Side chains at the interface of a minibinder and the RecR Toprim domain

The target is the Toprim domain of the recombination protein RecR from Mycoplasmopsis pulmonis. Its binding site centres on an exposed strand, with helices and loops to either side, and mixes hydrophobic side chains with charged ones, many of them lysines.

Target sequence: KQLMIFETTSDALKFEKLGIYRGKYFIIKNLIENVKNANEPKWKDKLLHYASNFEEIIIALNPTIEGQITSNYIKVILEEVALKVTKLAQGLP

The starting minibinder, 93 residues long: PIYDREILPVDGGRIRARLERDLDDGTLRVLVPTADPAAVDQDAVLLTRDDLGDAYRVADALSDRYHVTFAPGPEGVPDGYIVLRAIPRSALR

A model of the two together, with the target as the first chain:
């Protein structure tokens, strides 16, 4: 039972079209952009709430600076509550 | 911007997409309902595969008259919708 995290609905739609994923999608609408002091994102509590219902969380954010910051934050908060977190391994555009 | 609004029935009427036409340029903001509106808000969206499939069906239904793209996410849109952008093909000449 898997949850995949995308930055945009458009990314999720493209991935669904591939027909290879059977889990659900979590779309975060505001990336963490400020490395010096990231305030708690408004989506954090909702993510924690829904993620607890899944066995594996797959982070599929784009490999931008903001995407990497946000991905690391998500990994930390979810692993603190003992959820399995995987980053979608992409060096691809 | 001033919008003209209508309902587009898709998939035998099961999907009732809301079309919001920009009266300045004829583009549409297309609101596709999701199965769990409480899971969709301004900060984050939890979507099923069926939600994404419905968005594709609506896009397909518009594709003969519009070039349809997937918006980056709801912007000033009520909770519970996937948002598409449709540009009249007549405007792409």
């Amino acid at each position: 039972k898997q949850l995949m995290i995308f930055e945009t609905t458009s990314d999720a739609l493209k991935f669904e079209k591939l027909g290879i994923y059977r889990g659900k999608y979590f779309i975060i609408k505001n990336l963490i952009e400020n490395v010096k002091n990231a305030n708690e994102p408004k989506w954090k509590d909702k993510l924690l709430h829904y993620a607890s219902n899944f066995e594996e969380i797959i982070i599929a954010l784009n490999p931008t600076i903001e995407g990497q910051i946000t991905s690391n934050y998500i990994k930390v908060i979810l692993e603190e509550v003992a959820l399995k977190v995987t980053k979608l391994a992409q060096g691809l555009p | 911007p001033i919008y003209d609004r209508e309902i587009l029935p898709v998939d035998g009427g099961r999907i009732r997409a809301r079309l919001e036409r920009d009266l300045d340029d004829g583009t549409l903001r297309v609101l596709v309902p999701t199965a769990d509106p409480a899971a969709v808000d301004q900060d984050a969206v939890l979507l099923t595969r069926d939600d994404l499939g419905d968005a594709y069906r609506v896009a397909d239904a518009l594709s003969d008259r519009y070039h349809v793209t997937f918006a980056p996410g709801p912007e000033g849109v009520p909770d519970g919708y996937i948002v598409l952008r449709a540009i009249p093909r007549s405007a792409l000449r």

Binder strand 4 pairs with the backbone of target Tyr25 and Ile27, and the loop leading into it meets target Lys29, Lys42 and Lys46. Binder helix 1 and strand 5 lie against the target helix that carries Leu13 and Glu16.

None of these binders has been made or assayed, so all structures and outcomes are computed. Each mutant is built from the incumbent, the best design so far, and compared with it.

Q: What does D41N do in the binder loop before strand 4?

A: Predicted affinity decreases, and the starting design stays. Binder Asp41 forms a salt bridge with target Lys46 and a backbone hydrogen bond to target Lys29. Asparagine has nearly the same shape without the charge, so losing the salt bridge is a plausible cause, although the mutant cannot be placed reliably enough to check.

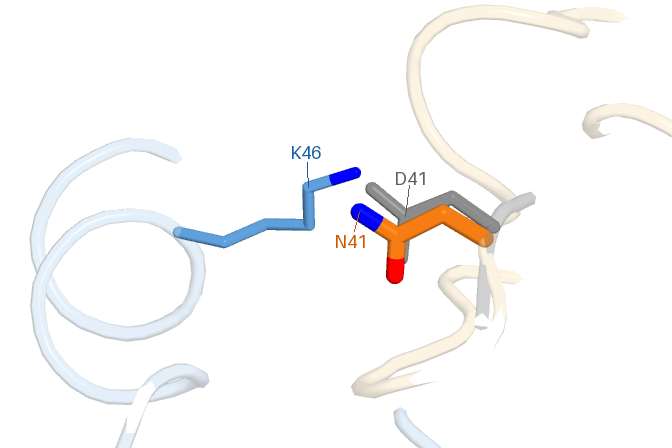
D41N is shown near target Lys46, with the old side chain gray, the new one orange and the target's residues blue. These views use one predicted model apiece and draw its polar contacts as dashes; the description keeps to bonds found in a majority of the models.

Q: How does L52S, in binder helix 1, fare?

A: It brings a large decrease in predicted affinity and is dropped. Binder Leu52 nestles among target Ala12, Leu13, Glu16 and Tyr25, where the target's helix meets its strand. No dependable complex emerges for the mutant, but a small polar serine would presumably leave this mostly hydrophobic patch unfilled.

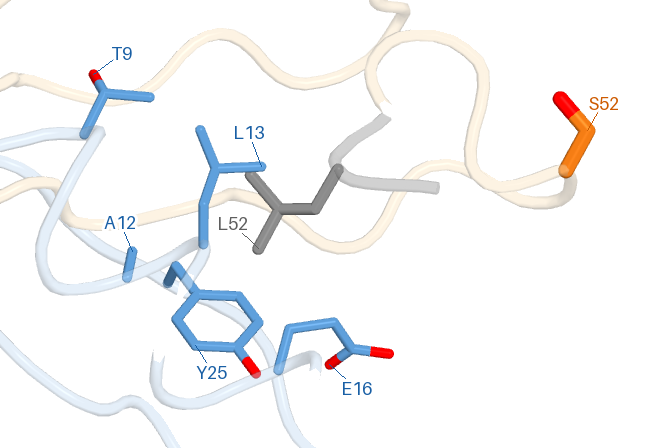
L52S is laid onto the earlier design's pose, beside target Thr9, Ala12, Leu13, Glu16 and Tyr25.

Q: What about F70P, in binder strand 5?

A: Predicted affinity increases, and this mutant becomes the incumbent. Binder Phe70 rests against target Ser10 and Leu13, and Pro70 keeps the same partners, so a large aromatic ring seems unnecessary here. Proline may fit more compactly or restrain the local backbone, but the contacts alone do not explain the gain.

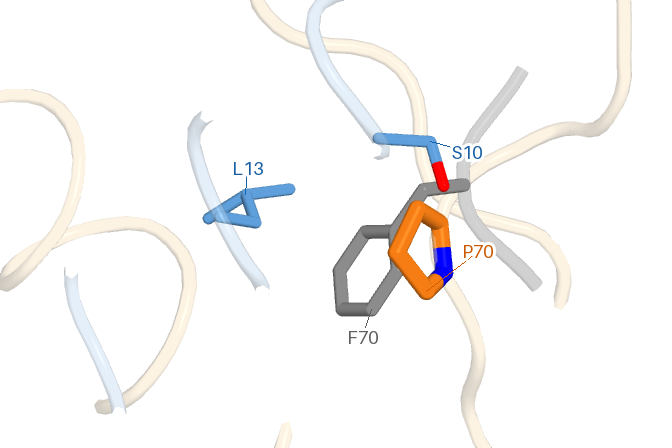
F70P appears with target Ser10 and Leu13.

Q: What happens with G53Q, in binder helix 1?

A: The edit increases predicted affinity and is carried forward with F70P. Binder Gly53 has no lasting contact with the target, whereas Gln53 reaches target Glu16 and hydrogen-bonds to it. The new bond probably helps, and so may the general preference of helices for glutamine over flexible glycine.

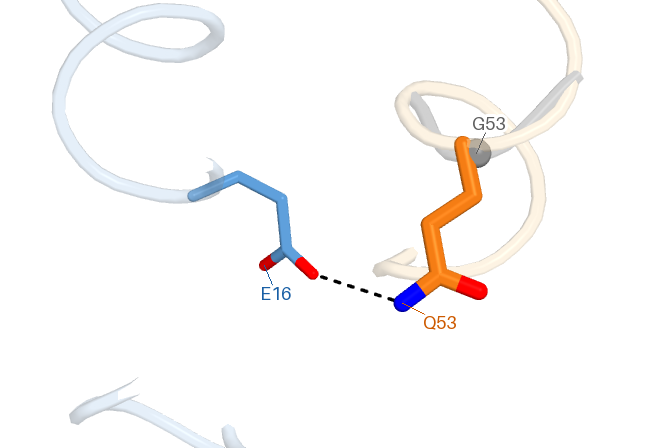
G53Q is drawn beside target Glu16.

Q: Back at binder position 52, what does L52R do?

A: Predicted affinity decreases sharply, so Leu52 stays. The mutant has no trustworthy placement, leaving its contacts unknown. Arginine is long and charged, an awkward match for the space that leucine fills beside target Ala12, Leu13 and Tyr25. Since small serine and large arginine both do badly, the likely requirement is a hydrophobic side chain of suitable size.

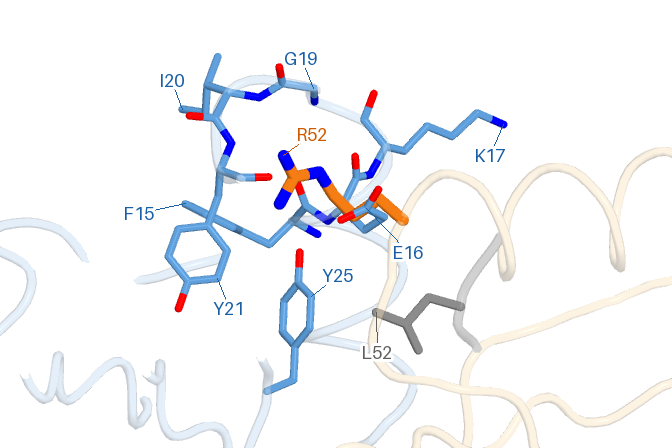
L52R is overlaid on the earlier design's pose, with target residues including Glu16, Lys17, Tyr21 and Tyr25.

Q: What comes of Y56L+P78A, which changes binder helix 1 and a loop together?

A: Predicted affinity is about unchanged, and neither edit is kept. Binder Tyr56 lies against target Leu13 and Lys17 and hydrogen-bonds to the Leu13 backbone. Leu56 keeps the packing without that bond, while binder position 78 makes no steady contact in either form. Elsewhere, binder Val77 gains contact with target Lys29 as binder Asp41 loses its backbone bond to it. The tyrosine hydroxyl may be dispensable, though opposing effects could be cancelling.

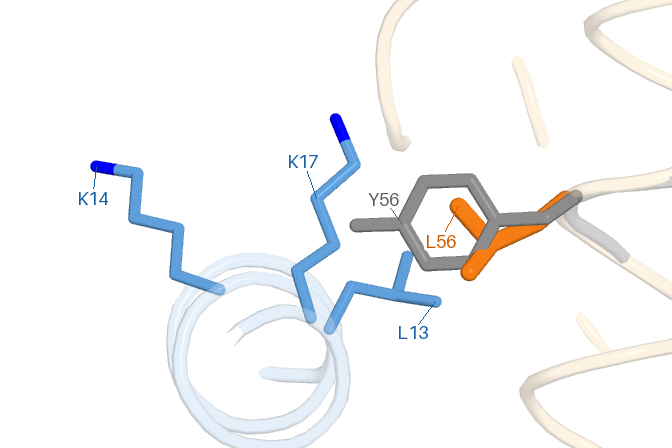
Y56L is shown with target Leu13, Lys14 and Lys17.

Q: How does binder strand 4 respond to A44F?

A: With a decrease in predicted affinity, which leaves Ala44 in place. That alanine touches target Phe26, and phenylalanine extends to target Lys46 and Tyr50 as well. However, binder Asp41 loses its salt bridge to target Lys46, and binder Leu46 comes away from target Phe26. The ring seems to make its new contacts by displacing more useful ones.

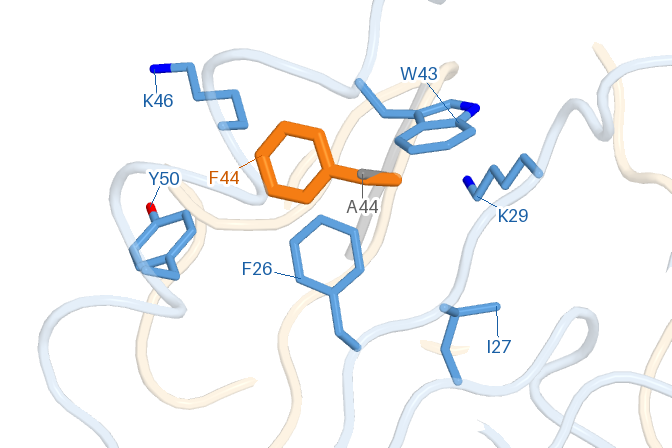
A44F sits among target Phe26, Ile27, Lys29, Trp43, Lys46 and Tyr50.

Q: And V45A+Y56F, with one edit in binder strand 4 and one in helix 1?

A: Predicted affinity increases greatly, and both edits enter the incumbent. Binder Ala45 retains valine's backbone pairing and side-chain contact with target Ile27, using less bulk. Binder Phe56 gives up the hydrogen bond to the backbone of target Leu13, but its ring now lies along target Glu16 as well as Leu13 and Lys17. A smaller residue may let the strands settle together, and phenylalanine may suit the nonpolar parts of those helix side chains. Neither edit is tried alone, so the gain belongs to the pair.

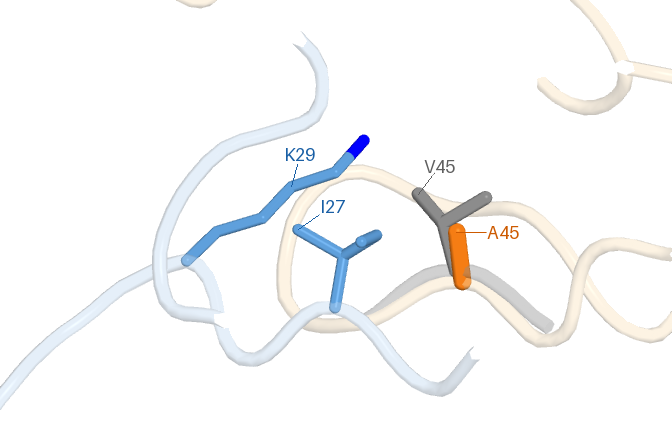
V45A is drawn with target Ile27 and Lys29.

Q: Further along binder strand 4, what is the effect of L47R?

A: A steep decrease in predicted affinity follows, and the edit is discarded. Binder Arg47 keeps leucine's backbone pairing with target Tyr25, but the surroundings shift. The incumbent's backbone hydrogen bond from binder Ala38 to target Lys46 disappears, as does the packing of binder Ala39 against target Tyr50 and binder Leu46 against target Phe26. New contacts, from binder Asp43 to target Trp43 and binder Ile82 to target Thr9, do not compensate. Accommodating a long charged side chain may tilt the binder.

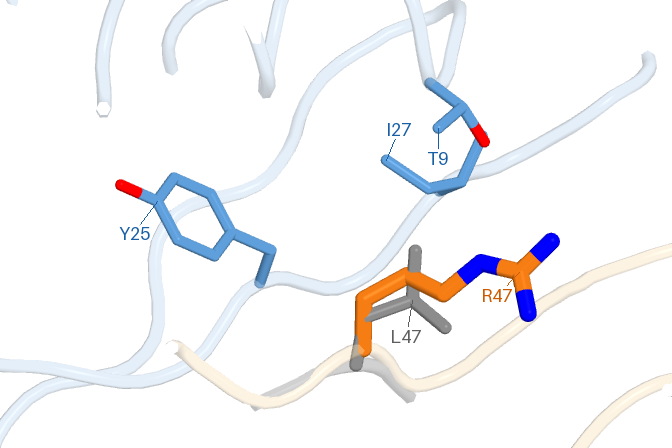
L47R appears beside target Thr9, Tyr25 and Ile27.

Q: What about its neighbour, with L46K?

A: Predicted affinity decreases, and the incumbent stands. Like leucine, the binder's new lysine lies against target Phe26 and Tyr50. Yet the links from binder Ala38 and Ala39 to the target are lost, and binder Thr48 leaves target Lys24. A positive charge probably sits poorly on an aromatic patch bordered by target lysines.

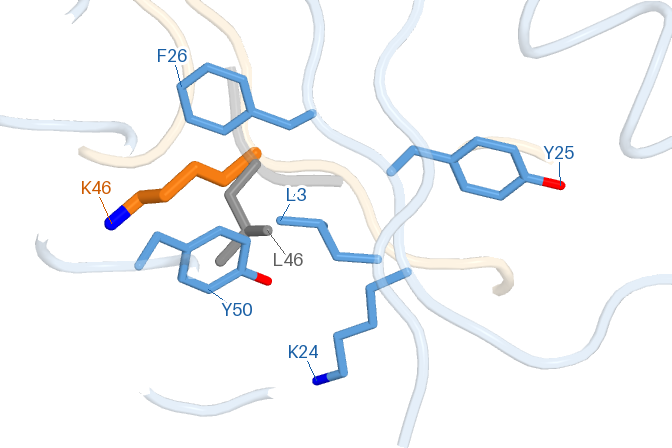
L46K is shown with target Leu3, Lys24, Tyr25, Phe26 and Tyr50.

Q: What does P37R+A39L do in the binder loop before strand 4?

A: The pair decreases predicted affinity and is set aside. Binder position 37 has no stable target contact before or after, and Leu39 meets target Tyr50 as Ala39 does. Between them, binder Ala38 loses its backbone hydrogen bond to target Lys46. Removing a rigid proline or enlarging the alanine could each reshape the loop, and this mutant cannot separate the two.

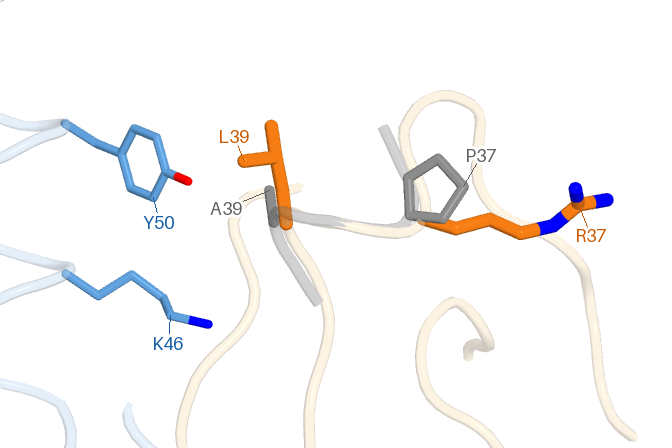
P37R+A39L is drawn near target Lys46 and Tyr50.

Q: In the same loop, how does D36P+D41E turn out?

A: Predicted affinity decreases by a wide margin, so neither edit survives. Binder Asp36 only grazes target Tyr50, and Pro36 has no steady contact. Binder Glu41 preserves the backbone bond to target Lys29 and the salt bridge to target Lys46, against which it also packs. Binder Ala38 and Ala39 lose their hold, while binder Leu47 and Ile82 pick up target Ile27 and Thr9, respectively. Either the proline or the longer acid may distort the loop, and keeping the charge is not enough to rescue this pair.

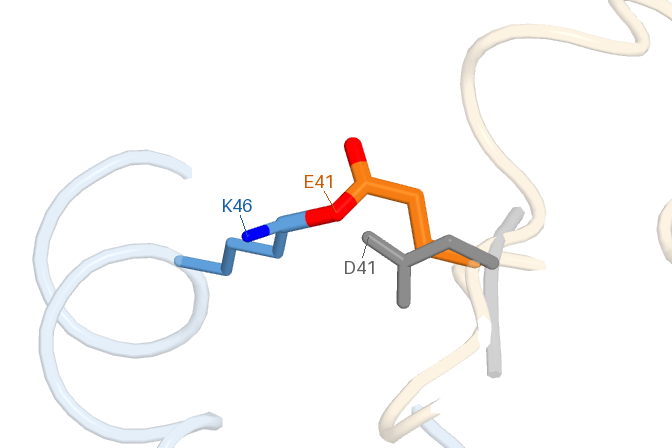
D41E appears with target Lys46.

Q: Just past binder strand 4, what does T48S change?

A: Predicted affinity stays about level, and Thr48 is retained. Threonine leans on target Lys24, while serine, a methyl group smaller, only brushes target Lys24 and Tyr25. That bit of packing appears to contribute little.

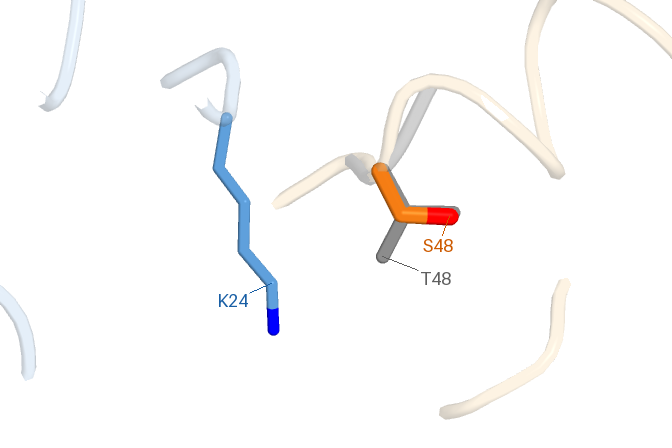
T48S is shown beside target Lys24.

Q: At the other end of the strand, what about D43Q?

A: There is no appreciable change in predicted affinity, and Asp43 stays. Both binder residues pair with the backbone of target Lys29 and rest against target Lys42, and glutamine also reaches target Trp43. Despite the nearby lysines, a negative charge seems optional here.

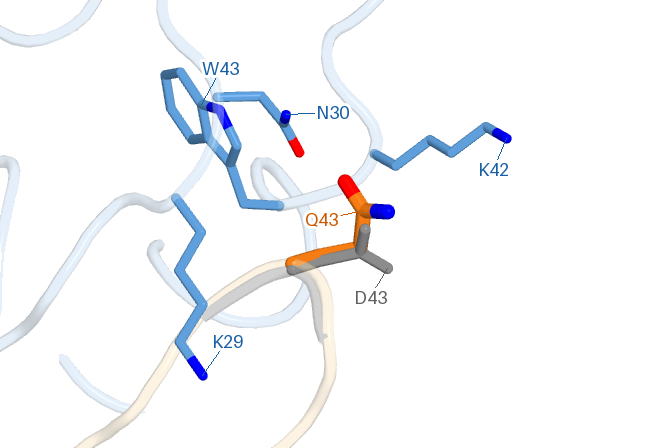
D43Q is drawn among target Lys29, Asn30, Lys42 and Trp43.

Q: What if the edit there is D43A?

A: Predicted affinity decreases heavily, and the mutant is rejected. Its bound arrangement is too uncertain to show whether the contacts with target Lys29 and Lys42 persist. Because neutral glutamine is tolerated, lost charge alone is an unlikely explanation. The position may need a polar side chain larger than alanine's to meet target Lys42 or support the loop.

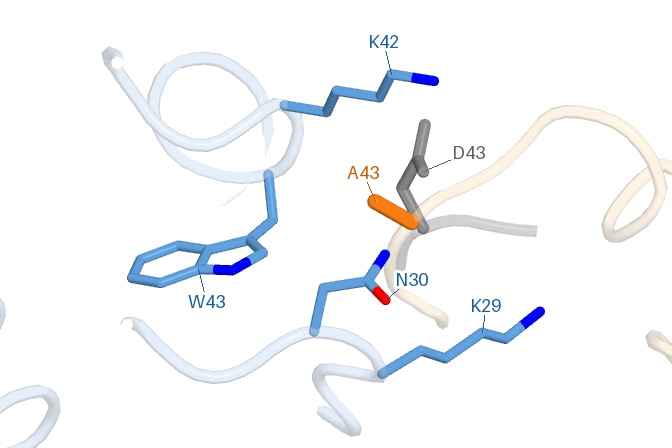
D43A is drawn among target Lys29, Asn30, Lys42 and Trp43.

Q: What does P1M do at the binder's amino terminus?

A: It leaves predicted affinity essentially where it is and is not adopted. Neither proline nor methionine holds a contact with the target here, which fits the lack of effect.

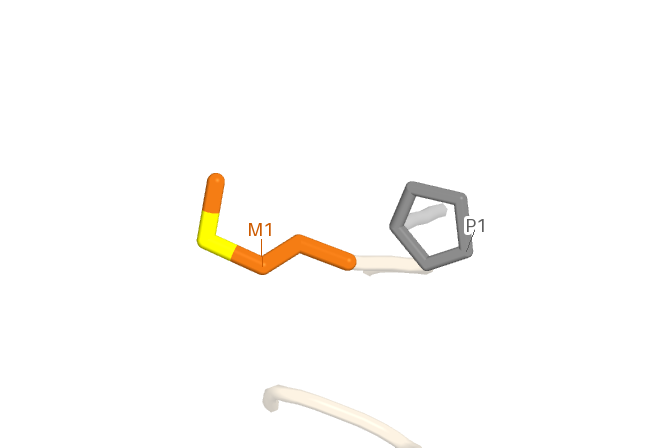
P1M is shown with no target residue near enough to draw.

Q: How does A45L+T48I fare, in and just after binder strand 4?

A: The decrease in predicted affinity is large, and the incumbent remains. Binder Ala45 sits against target Ile27, and binder Thr48 against target Lys24, but the mutant yields no reliable complex for comparison. Leucine may crowd the strand pairing, which would agree with the gain from the pair containing V45A. Isoleucine at position 48 could also be responsible.

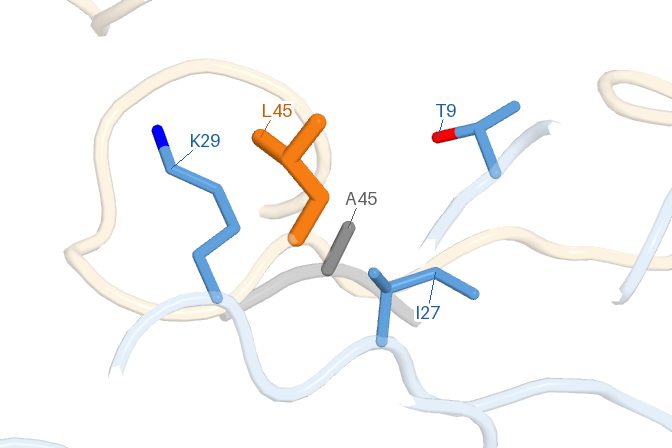
A45L appears with target Thr9, Ile27 and Lys29.

Q: What is the result of Q42E, in the binder loop before strand 4?

A: Predicted affinity holds roughly steady, and Gln42 is kept. Glutamine and glutamate alike make only glancing contact with target Lys29. An opposite charge near a lysine apparently offers little when the two side chains hardly engage.

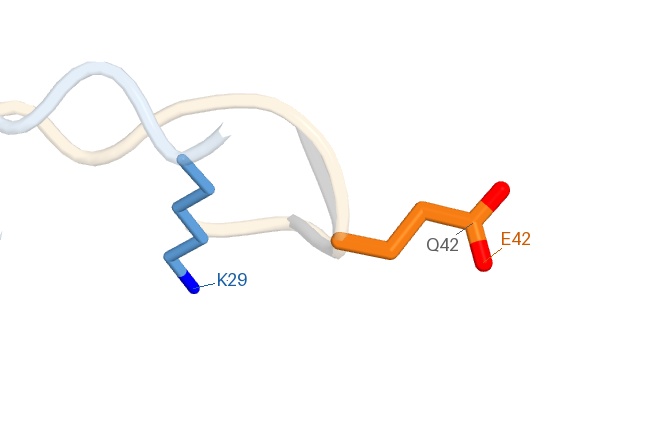
Q42E is shown beside target Lys29.

The best design overall carries V45A+G53Q+Y56F+F70P. Its predicted affinity is far higher than that of the start, and its interface is modelled with confidence.

Final sequence: PIYDREILPVDGGRIRARLERDLDDGTLRVLVPTADPAAVDQDAALLTRDDLQDAFRVADALSDRYHVTPAPGPEGVPDGYIVLRAIPRSALR

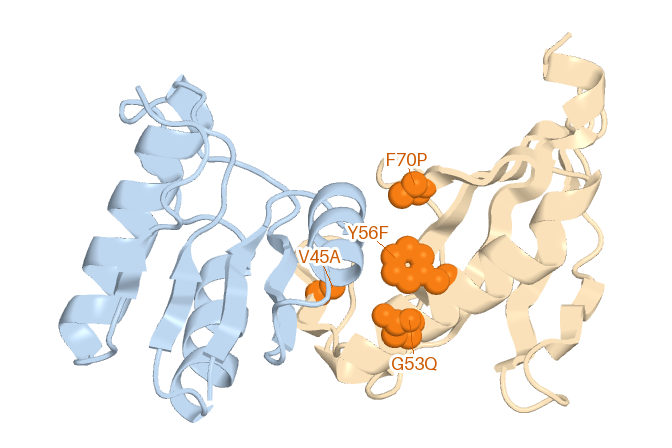
The whole final complex is shown with the target pale blue, the binder pale orange and the side chains that differ from the start as orange spheres.

For this target, the predictions favor a binder that pairs its backbone with target Lys29, Ile27 and Tyr25 through binder positions 43, 45 and 47. Along that stretch they favor small side chains at 44 and 45 and leucines at 46 and 47, with binder Leu46 covering target Phe26 and Tyr50. In the preceding loop, they prefer binder Asp41 opposite target Lys46, accept aspartate or glutamine at 43, and tend to favor designs that keep binder Ala38 and Ala39 against the target.

Against the target helix, the favored arrangement is hydrophobic binder Leu52 at the centre, Gln53 hydrogen-bonding to target Glu16, Phe56 along target Leu13 and Lys17, and compact Pro70 beside target Ser10. The support for binder Phe56 and Ala45 is joint. Binder Arg49 also forms a salt bridge with target Glu16, though no mutant tests its worth.

The predictions argue against polar or charged residues at binder position 52, positive charges at 46 and 47, a bulky ring at 44, alanine at 43 and, less certainly, extra bulk at 45. They favor adding a contact where the strand pairing and the loop's hold on the target can stay intact.